The binder covers a helical surface on a LysR-family regulatory helix-turn-helix protein from Sporolactobacillus. Much of this surface lies along a helix near the end of the sequence shown, where leucines sit among polar and charged side chains, and helices near the beginning supply the rest.

Target sequence: MTIDQLETFLAVVNNKGFRHASRKLFLTQPTVTTRIQMLERELNATLFIRSRRHFSLSNQGAVLLPYAQTILLLYHQAKEELRNA

The binder is an antibody Fv with a heavy chain (HC) and a light chain (LC).

Starting design: VH: EVQLQESGPSLVKPSQTLSLTCSVTGDLIANYVWSWIRKFPGNKLEYMGYIGDEWFIGYHPSLKSRISITRDTSKNQYYLQLNSVTTEDTATYYCARSSLKYWGQGTSVTVSS VL: DIVLTQSPATLSVTPGDSVSLSCRASQSIGDFLHWYQQKSHESPRLLIKYASRLLSGIPSRFSGSGSGTDFTLSINSVETEDFGMYFCQQGYLMPITFGGGTKLEIK

Predicted structure:
């Protein structure tokens, strides 16, 4: 599990789709898809529900969301403390 | 040293939108994650949400339907917008850097007819 | 949400007394608990991060202890400048939450 995978997860959640997330992250859509698939494989989870006209966060995705936010906030706080050390 | 200053109206009518500005000096806002916190009458503190990049934004679940946090890196400012306010939104509003070490002075907002 | 319960709500002491303020979390938060002081008409001031790490510039009479669910802020020999509100805050899991506060007041 990597910071990039968690950032990609949050970007997909916040932009409600893989295409919009790829644009915000300046990545290709295949790259976004691969990062999410690797995260799902490691966590043995399905994080999103996709159908022809519907995109939503799965129940497992909803469990992960507050942890992903917290991990990334702590990551940024650690960088801030190192910058000022 | 980083300094934060809240600005905006002190009185807002119910159903209107509360808009606040945090002006930051001493650091570039693009380099950090920034937060809004409010303190209700009776000394209850509530963490409202944060912003880093345009994709790194998060809100307290109870506020998600009516809160927006944005930034303008060219002005070194970030903003709070809270829609459809009620008297229960009366509070002192603080901006702070995400570590919650550096806070603004706070701005008192009353929601009243 | 993780609920932080602070006790007592009010603590009345004479300068020179040593005091302890309690914060209890509704679930284990490791050592991801921080303590703030807030005096009238001021913003919160961070005193202690990660349960026990005193910030630079905070007087050494302040100390913190605990992990998991039970945390304590201690002030050895309270000074007149120490009176005010004290809040704990957890940084373990979003949403970030604060305790209800303890008012430290002169007896």
């Amino acid at each position: 599990m990597t910071i990039d995978q968690l950032e990609t997860f949050l970007a997909v959640v916040n932009n409600k789709g893989f295409r919009h997330a790829s644009r915000k992250l300046f990545l290709t859509q295949p790259t976004v898809t691969t990062r999410i698939q690797m995260l799902e494989r490691e966590l043995n989870a399905t994080l999103f529900i996709r159908s022809r006209r519907h995109f939503s966060l799965s129940n497992q995705g909803a469990v992960l969301l507050p942890y992903a936010q917290t991990i990334l906030l702590l990551y940024h706080q650690a960088k801030e403390e190192l910058r000022n050390a | 040293e980083v300094q934060l200053q809240e600005s905006g109206p002190s009185l807002v009518k119910p159903s209107q939108t509360l808009s606040l500005t945090c002006s930051v000096t001493g650091d570039l806002i693009a380099n950090y994650v920034w937060s809004w916190i409010r303190k209700f009458p009776g000394n209850k503190l509530e963490y409202m949400g944060y912003i880093g990049d345009e994709w790194f934004i998060g809100y307290h679940p109870s506020l998600k339907s009516r809160i927006s946090i944005t930034r303008d890196t060219s002005k070194n400012q970030y903003y709070l917008q809270l829609n459809s306010v009620t008297t229960e939104d009366t509070a002192t509003y603080y901006c702070a850097r995400s570590s919650l070490k550096y806070w603004g002075q706070g701005t008192s907002v009353t929601v009243s007819s | 949400d993780i609920v932080l319960t602070q006790s007592p709500a009010t603590l009345s002491v004479t300068p020179g007394d040593s005091v302890s303020l309690s914060c209890r979390a509704s679930q284990s938060i490791g050592d991801f608990l921080h303590w703030y002081q807030q005096k009238s008409h001021e913003s919160p001031r961070l005193l202690i991060k990660y349960a026990s790490r005193l910030l630079s510039g905070i007087p050494s009479r302040f100390s913190g202890s605990g992990s998991g669910t039970d945390f304590t802020l201690s002030i050895n020999s309270v000074e007149t400048e120490d009176f005010g509100m004290y809040f704990c805050q957890q940084g373990y899991l979003m949403p970030i939450t604060f305790g209800g506060g303890t008012k430290l007041e002169i007896k």

Binder residues carry the label HC or LC, target residues have no chain label, and numbering runs sequentially along each chain. All structures and outcomes here are computed rather than measured, so real binding may differ. Each mutant is made from and compared with the template, the best design so far.

## Mutant 1: CDR-H2

Q: What follows from the swap HC W55→I?

A: It is computed to be strongly unfavorable. In the template, HC W55 lies against target E7, A11 and L25, and its backbone hydrogen-bonds to N14. The mutant cannot be placed reliably on the target. A compact, branched isoleucine probably cannot span the patch that the broad indole ring covers.

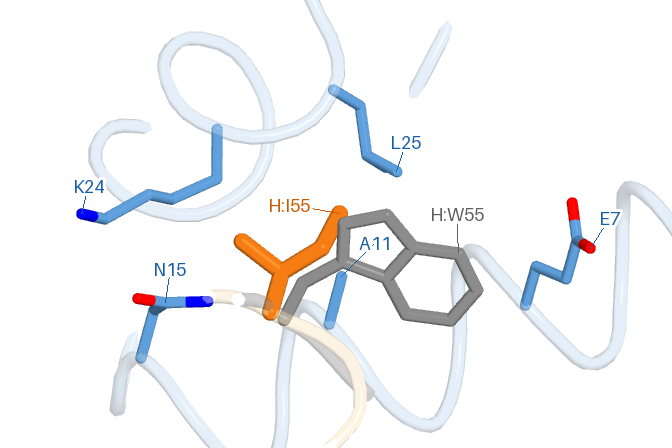
HC W55→I overlaid on the template's pose, with the old side chain gray, the new one orange, and target E7, A11, N15, K24 and L25 blue. These views use one predicted model apiece and draw its polar contacts as dashes; a bond that most other predictions lack is treated as absent in the text.

## Mutant 2: acidic side chains in CDR-H2

Q: How does HC Y50→D/I57→E fare?

A: The pair is computed to be strongly unfavorable. HC Y50 normally rests on target L73, while the HC I57 backbone bonds to N14. No dependable binding pose emerges for the mutant. Burying a carboxylate beside leucine would be costly, though either swap could be responsible.

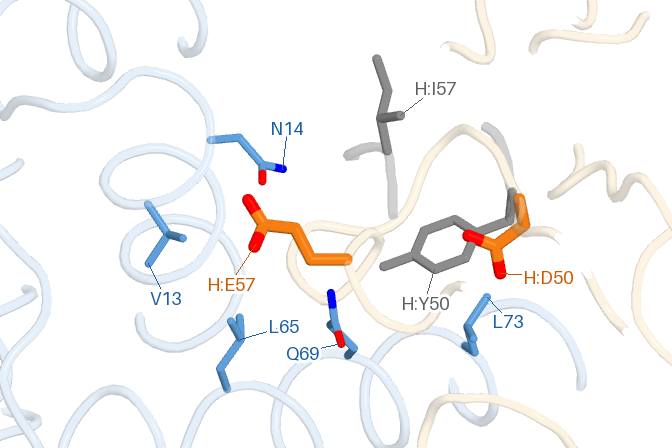
HC Y50→D/I57→E overlaid on the template's pose, near target N14, Q69 and L73.

## Mutant 3: CDR-H3

Q: What is the effect of HC R97→G/S98→T?

A: The change is computed to be neutral, and the template stays. Glycine gives up the salt bridge from HC R97 to target E80. However, where HC S98 only grazes E80, HC T98 meets H76 and Q77 and makes backbone hydrogen bonds to Q77 and E80. Gain and loss may cancel.

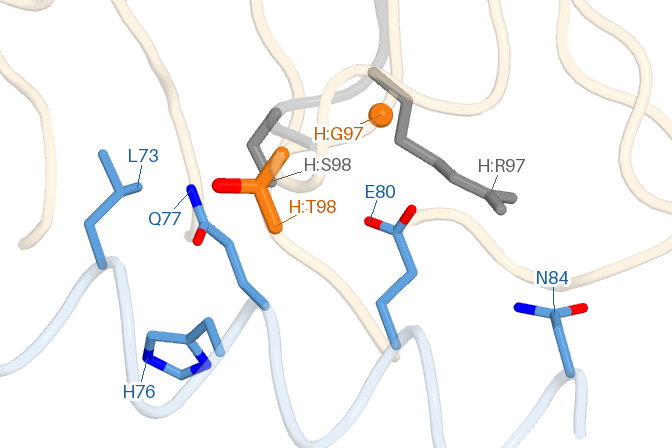
HC R97→G/S98→T beside target H76, Q77 and E80.

## Mutant 4: CDR-L3

Q: What does LC L93→V do?

A: This swap is computed to be neutral and is not kept. Valine touches target P66 and Y67 just as leucine does, suggesting that a shorter aliphatic side chain is enough to cover these rings.

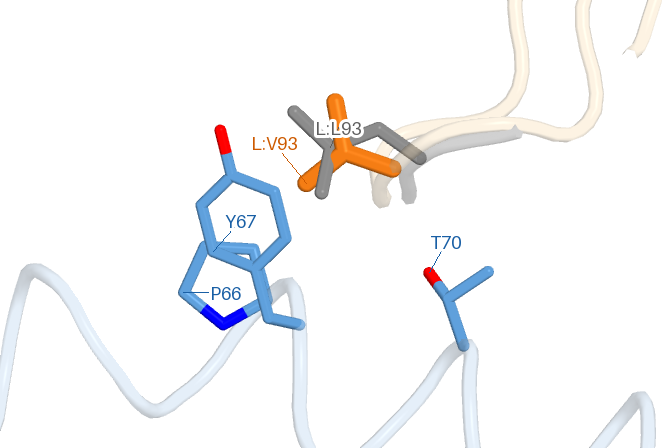
LC L93→V with target P66, Y67 and T70.

## Mutant 5: polar side chains in CDR-L3

Q: How does LC G91→D/M94→S compare with the template?

A: It is computed to be unfavorable. LC M94 reaches across target P66, Q69 and L73. Serine keeps P66 and the backbone bond to T70, and adds a hydrogen bond to T70, but no longer reaches Q69 or L73. LC position 91 stays peripheral, and the salt bridge from framework residue LC K49 to E81 disappears. Lost nonpolar coverage is one plausible cause.

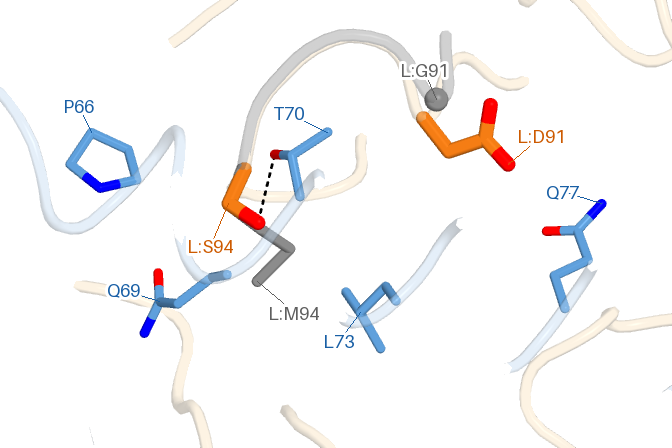
LC G91→D/M94→S near target P66, Q69, T70, L73 and Q77.

## Mutant 6: CDR-H2 and CDR-L3

Q: What happens with HC F56→W/LC M94→Q?

A: Together they are computed to be strongly unfavorable. HC F56 nestles among target L10, L72, L73 and H76, and LC M94 also touches L73. The mutant's placement is too uncertain to read. Tryptophan may crowd the leucines, or glutamine may be too polar to replace methionine.

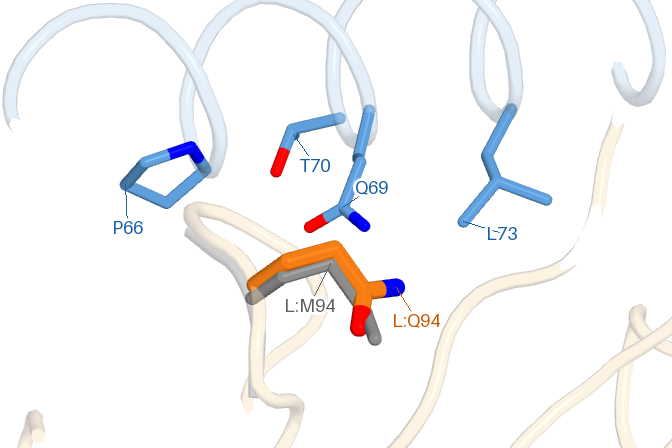
LC M94→Q with target P66, Q69, T70 and L73.

## Mutant 7: a pair in CDR-L3

Q: Where does LC Y92→H/M94→R lead?

A: This combination is computed to be strongly unfavorable, and it yields no trustworthy pose. LC Y92 only skims target T70, whereas LC M94 lies along P66, Q69 and L73. Suspicion therefore falls on putting a charge in methionine's partly nonpolar site, although the swaps are not separated.

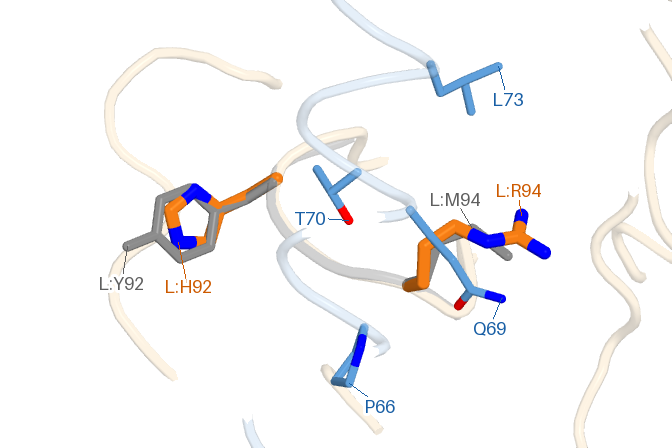
LC Y92→H/M94→R beside target P66, Q69, T70 and L73.

## Mutant 8: CDR-H2 and CDR-H3

Q: What comes of HC G58→A/S99→Y?

A: The pair is computed to be favorable and becomes the template. Alanine's methyl group settles against target Q69, which glycine scarcely reaches. HC Y99 trades serine's hydrogen bond to E80 for contact with Q77 and E81.

Nearby, HC Y50 gains a hydrogen bond to the Q69 backbone and LC M94 leans onto T70, while HC F56 and LC M94 both leave L73. A closer fit along the helix may explain the gain, but neither swap can claim it alone.

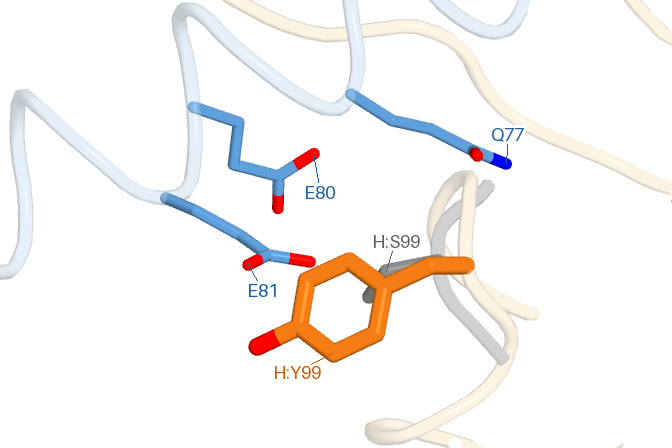
HC S99→Y with target Q77, E80 and E81.

## Mutant 9: CDR-H1 and CDR-L3

Q: How does the design respond to HC Y32→R/LC L93→I?

A: The result is computed to be neutral, so neither swap is kept. HC Y32 lies against target E80, while the arginine brings its positive charge near R83, with no evident net penalty. LC I93 preserves the contact with P66 and Y67, as valine does.

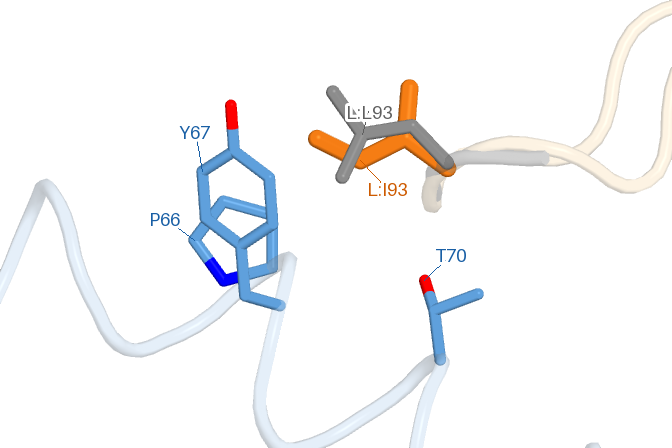
LC L93→I with target P66, Y67 and T70.

## Mutant 10: side-chain length in CDR-H2

Q: What is the outcome of HC E54→D?

A: It is computed to be favorable, and HC D54 joins the template. Both acids sit at the rim, hardly touching target K24. Aspartate keeps the charge on a shorter side chain, but the contacts do not explain the gain.

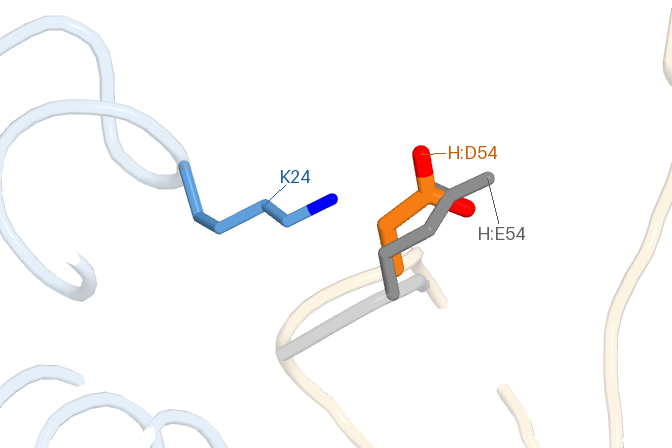
HC E54→D near target K24.

## Mutant 11: two HC loops

Q: What does HC I57→M/S98→G bring?

A: These swaps are computed to be neutral and are set aside. The backbone hydrogen bonds persist, from HC position 57 to target N14 and from HC position 98 to Q77, and methionine adds side-chain contact with N14. Bonding through the backbone may be why these particular replacements are tolerated.

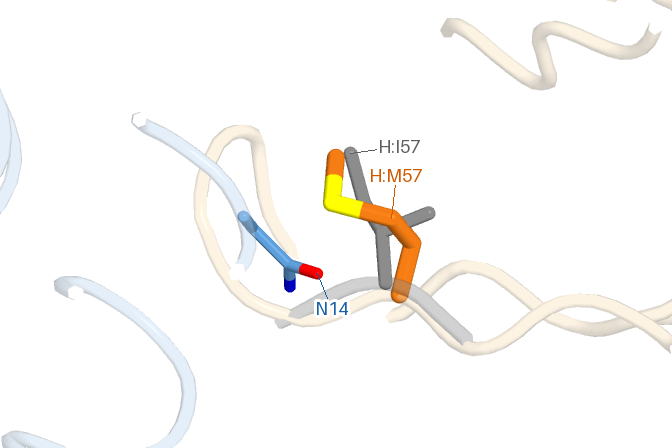
HC I57→M next to target N14.

## Mutant 12: charges in CDR-H2

Q: How does HC D54→E/I57→D turn out?

A: It is computed to be strongly unfavorable. HC E54, still marginal to target K24, undoes the earlier favorable swap. HC D57 keeps the backbone bond to N14 and adds another hydrogen bond there, but HC W55 loses its own bond to N14 and its contact with A11. HC Y99 also loses a hydrogen bond to E81. The added acid may unsettle the loop, compounding the reversal.

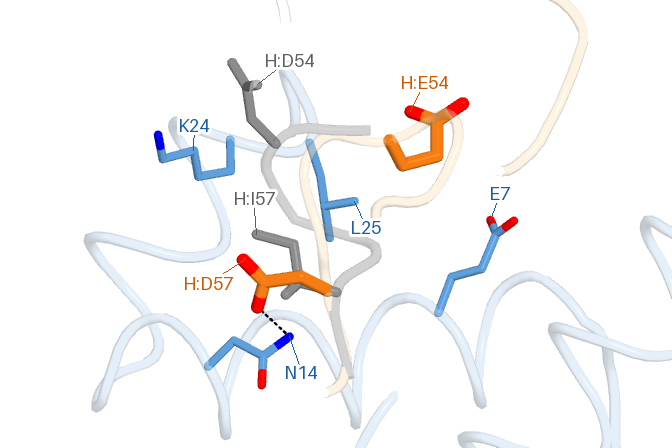
HC D54→E/I57→D with target E7, N14, K24 and L25.

## Mutant 13: rings on both chains

Q: What results from HC F56→Y/LC M94→H?

A: The combination is computed to be strongly unfavorable. Tyrosine retains contact with target L10, L72 and H76 and adds hydrogen bonds to the L72 and L73 backbone. Histidine keeps P66, Q69 and the backbone bond to T70, but no longer lies against T70. Stripping water from these polar groups may cost more than the new bonds repay.

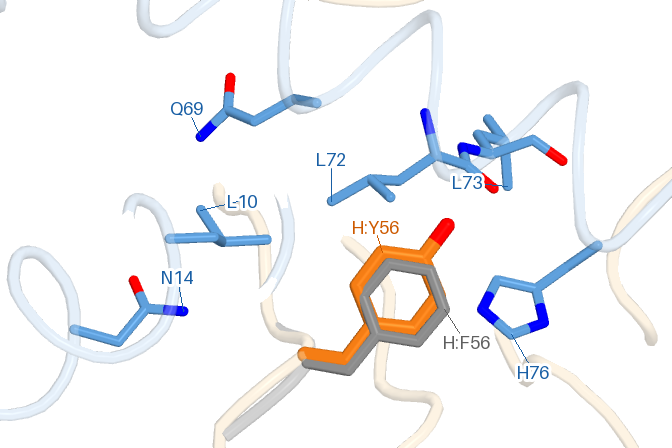
HC F56→Y among target L10, L72, L73 and H76.

## Mutant 14: the start of CDR-H2

Q: How does HC Y50→L affect the design?

A: The swap is computed to be unfavorable. Leucine still meets target L73 but has no hydroxyl to bond with the Q69 backbone. Elsewhere, HC Y99 shifts toward L73 and H76 and loses its bond to E81, HC N31 loses its bond to R83, and HC W55 leaves K24. HC Y50 may help set the angle of the whole binder.

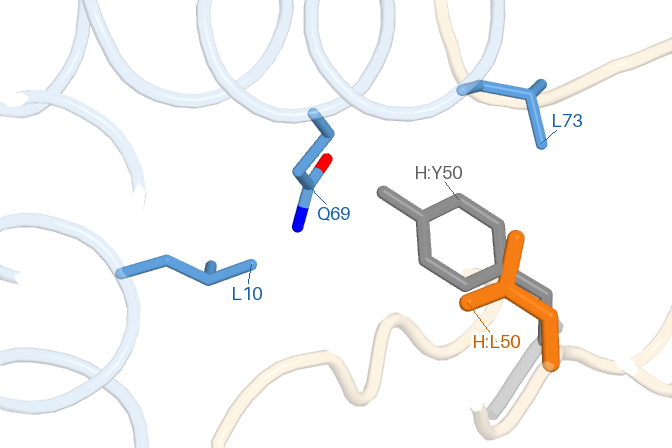
HC Y50→L with target L10, Q69 and L73.

## Mutant 15: tyrosines in HC

Q: What is the verdict on HC W55→Y/R97→Y?

A: This pair is computed to be unfavorable. HC Y55 holds target A11, K24, L25 and the backbone bond to N14, but misses E7. HC Y97 forfeits the E80 salt bridge and finds no lasting partner. The links from HC N31 to R83 and HC Y99 to E81 also go. Both the smaller ring and the missing charge could contribute.

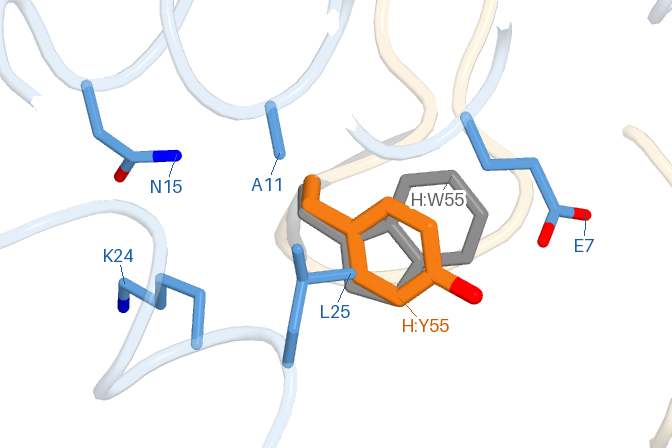
HC W55→Y beside target E7, A11, N15, K24 and L25.

## Mutant 16: CDR-H3 and CDR-L3

Q: What follows from HC Y99→S/LC I96→L?

A: The change is computed to be favorable and gives a new template. The restored serine drops tyrosine's contacts with target Q77 and E81 and regains the hydrogen bond to E80. LC position 96 only brushes L73 with either side chain. The swaps are not isolated, but the result suggests that HC Y99 is not needed to keep the gain from mutant 8.

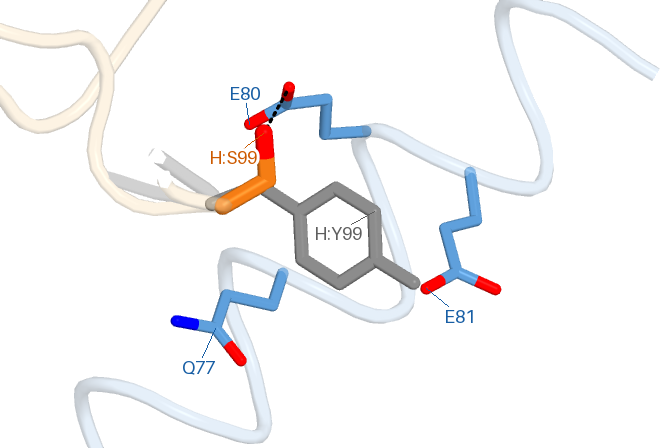
HC Y99→S with target Q77, E80 and E81.

## Mutant 17: CDR-H2 with CDR-L3

Q: How does HC I57→L/LC M94→S fare?

A: It is computed to be strongly unfavorable. HC L57 maintains the backbone bond to target N14. LC S94 still touches P66 and hydrogen-bonds to T70, but lacks methionine's snug fit against Q69 and T70. As in mutant 5, serine seems too short, though leucine may add a cost that the contacts do not show.

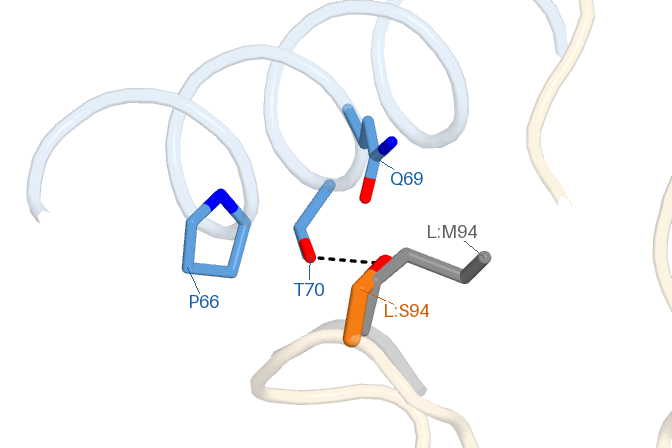
LC M94→S near target P66, Q69 and T70.

## Mutant 18: CDR-H2 and CDR-L1

Q: What happens with HC F56→M/LC F32→Y?

A: The pair is computed to be neutral, leaving the template unchanged. HC M56 keeps target L72 and H76 while losing L10, and LC Y32 rests on L74 as phenylalanine does. A flexible nonpolar side chain can apparently stand in for the ring at HC position 56.

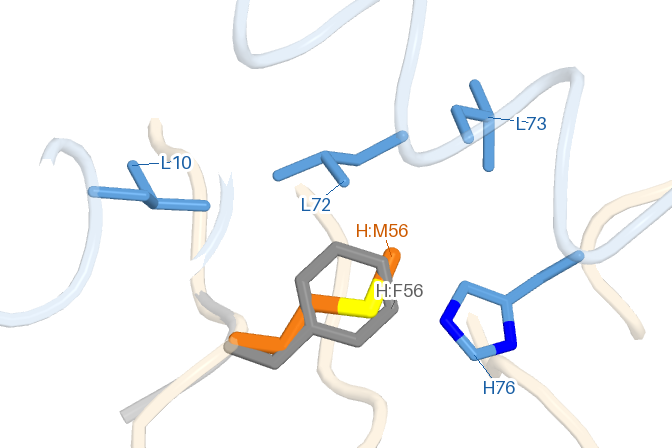
HC F56→M among target L10, L72, L73 and H76.

## The resulting design

The best design is mutant 16, which is computed to be far more favorable than the start and has a confidently predicted interface. It carries HC E54→D/G58→A and LC I96→L, with HC position 99 back at its original serine.

Final design: VH: EVQLQESGPSLVKPSQTLSLTCSVTGDLIANYVWSWIRKFPGNKLEYMGYIGDDWFIAYHPSLKSRISITRDTSKNQYYLQLNSVTTEDTATYYCARSSLKYWGQGTSVTVSS VL: DIVLTQSPATLSVTPGDSVSLSCRASQSIGDFLHWYQQKSHESPRLLIKYASRLLSGIPSRFSGSGSGTDFTLSINSVETEDFGMYFCQQGYLMPLTFGGGTKLEIK

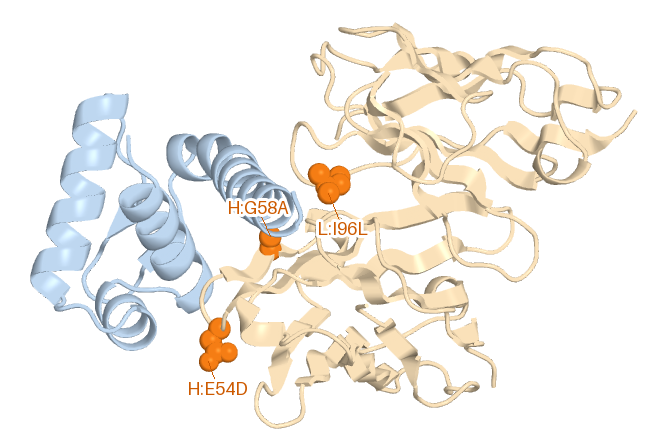
The whole final complex, with the target pale blue, the binder pale orange, and side chains that differ from the start as orange spheres.

## What this target wants

The predictions favor aromatic and nonpolar side chains at the heart of the interface: a broad HC W55 over target E7, A11, K24 and L25, phenylalanine or methionine at HC position 56 against L72 and H76, and HC Y50 touching L73 while bonding to the Q69 backbone. They also favor the long LC M94 across P66, Q69 and T70. Every mutant that replaces it does worse, although each carries a second swap.

Around this core, the preferred design has a short acid in HC D54, a small HC A58 against Q69, and LC L96 near L73. HC R97 and HC S99 engage target E80, and LC K49 pairs with E81, though the arginine can go when HC T98 comes with the change. LC position 93 accepts leucine, valine or isoleucine.

The predictions weigh against aliphatic replacements for HC Y50 or HC W55 and, on the evidence of paired swaps, against acids at HC positions 50 and 57, larger or more polar rings at HC position 56, and polar or charged residues at LC position 94. On this surface, they favor preserving nonpolar fit over adding hydrogen bonds at its expense.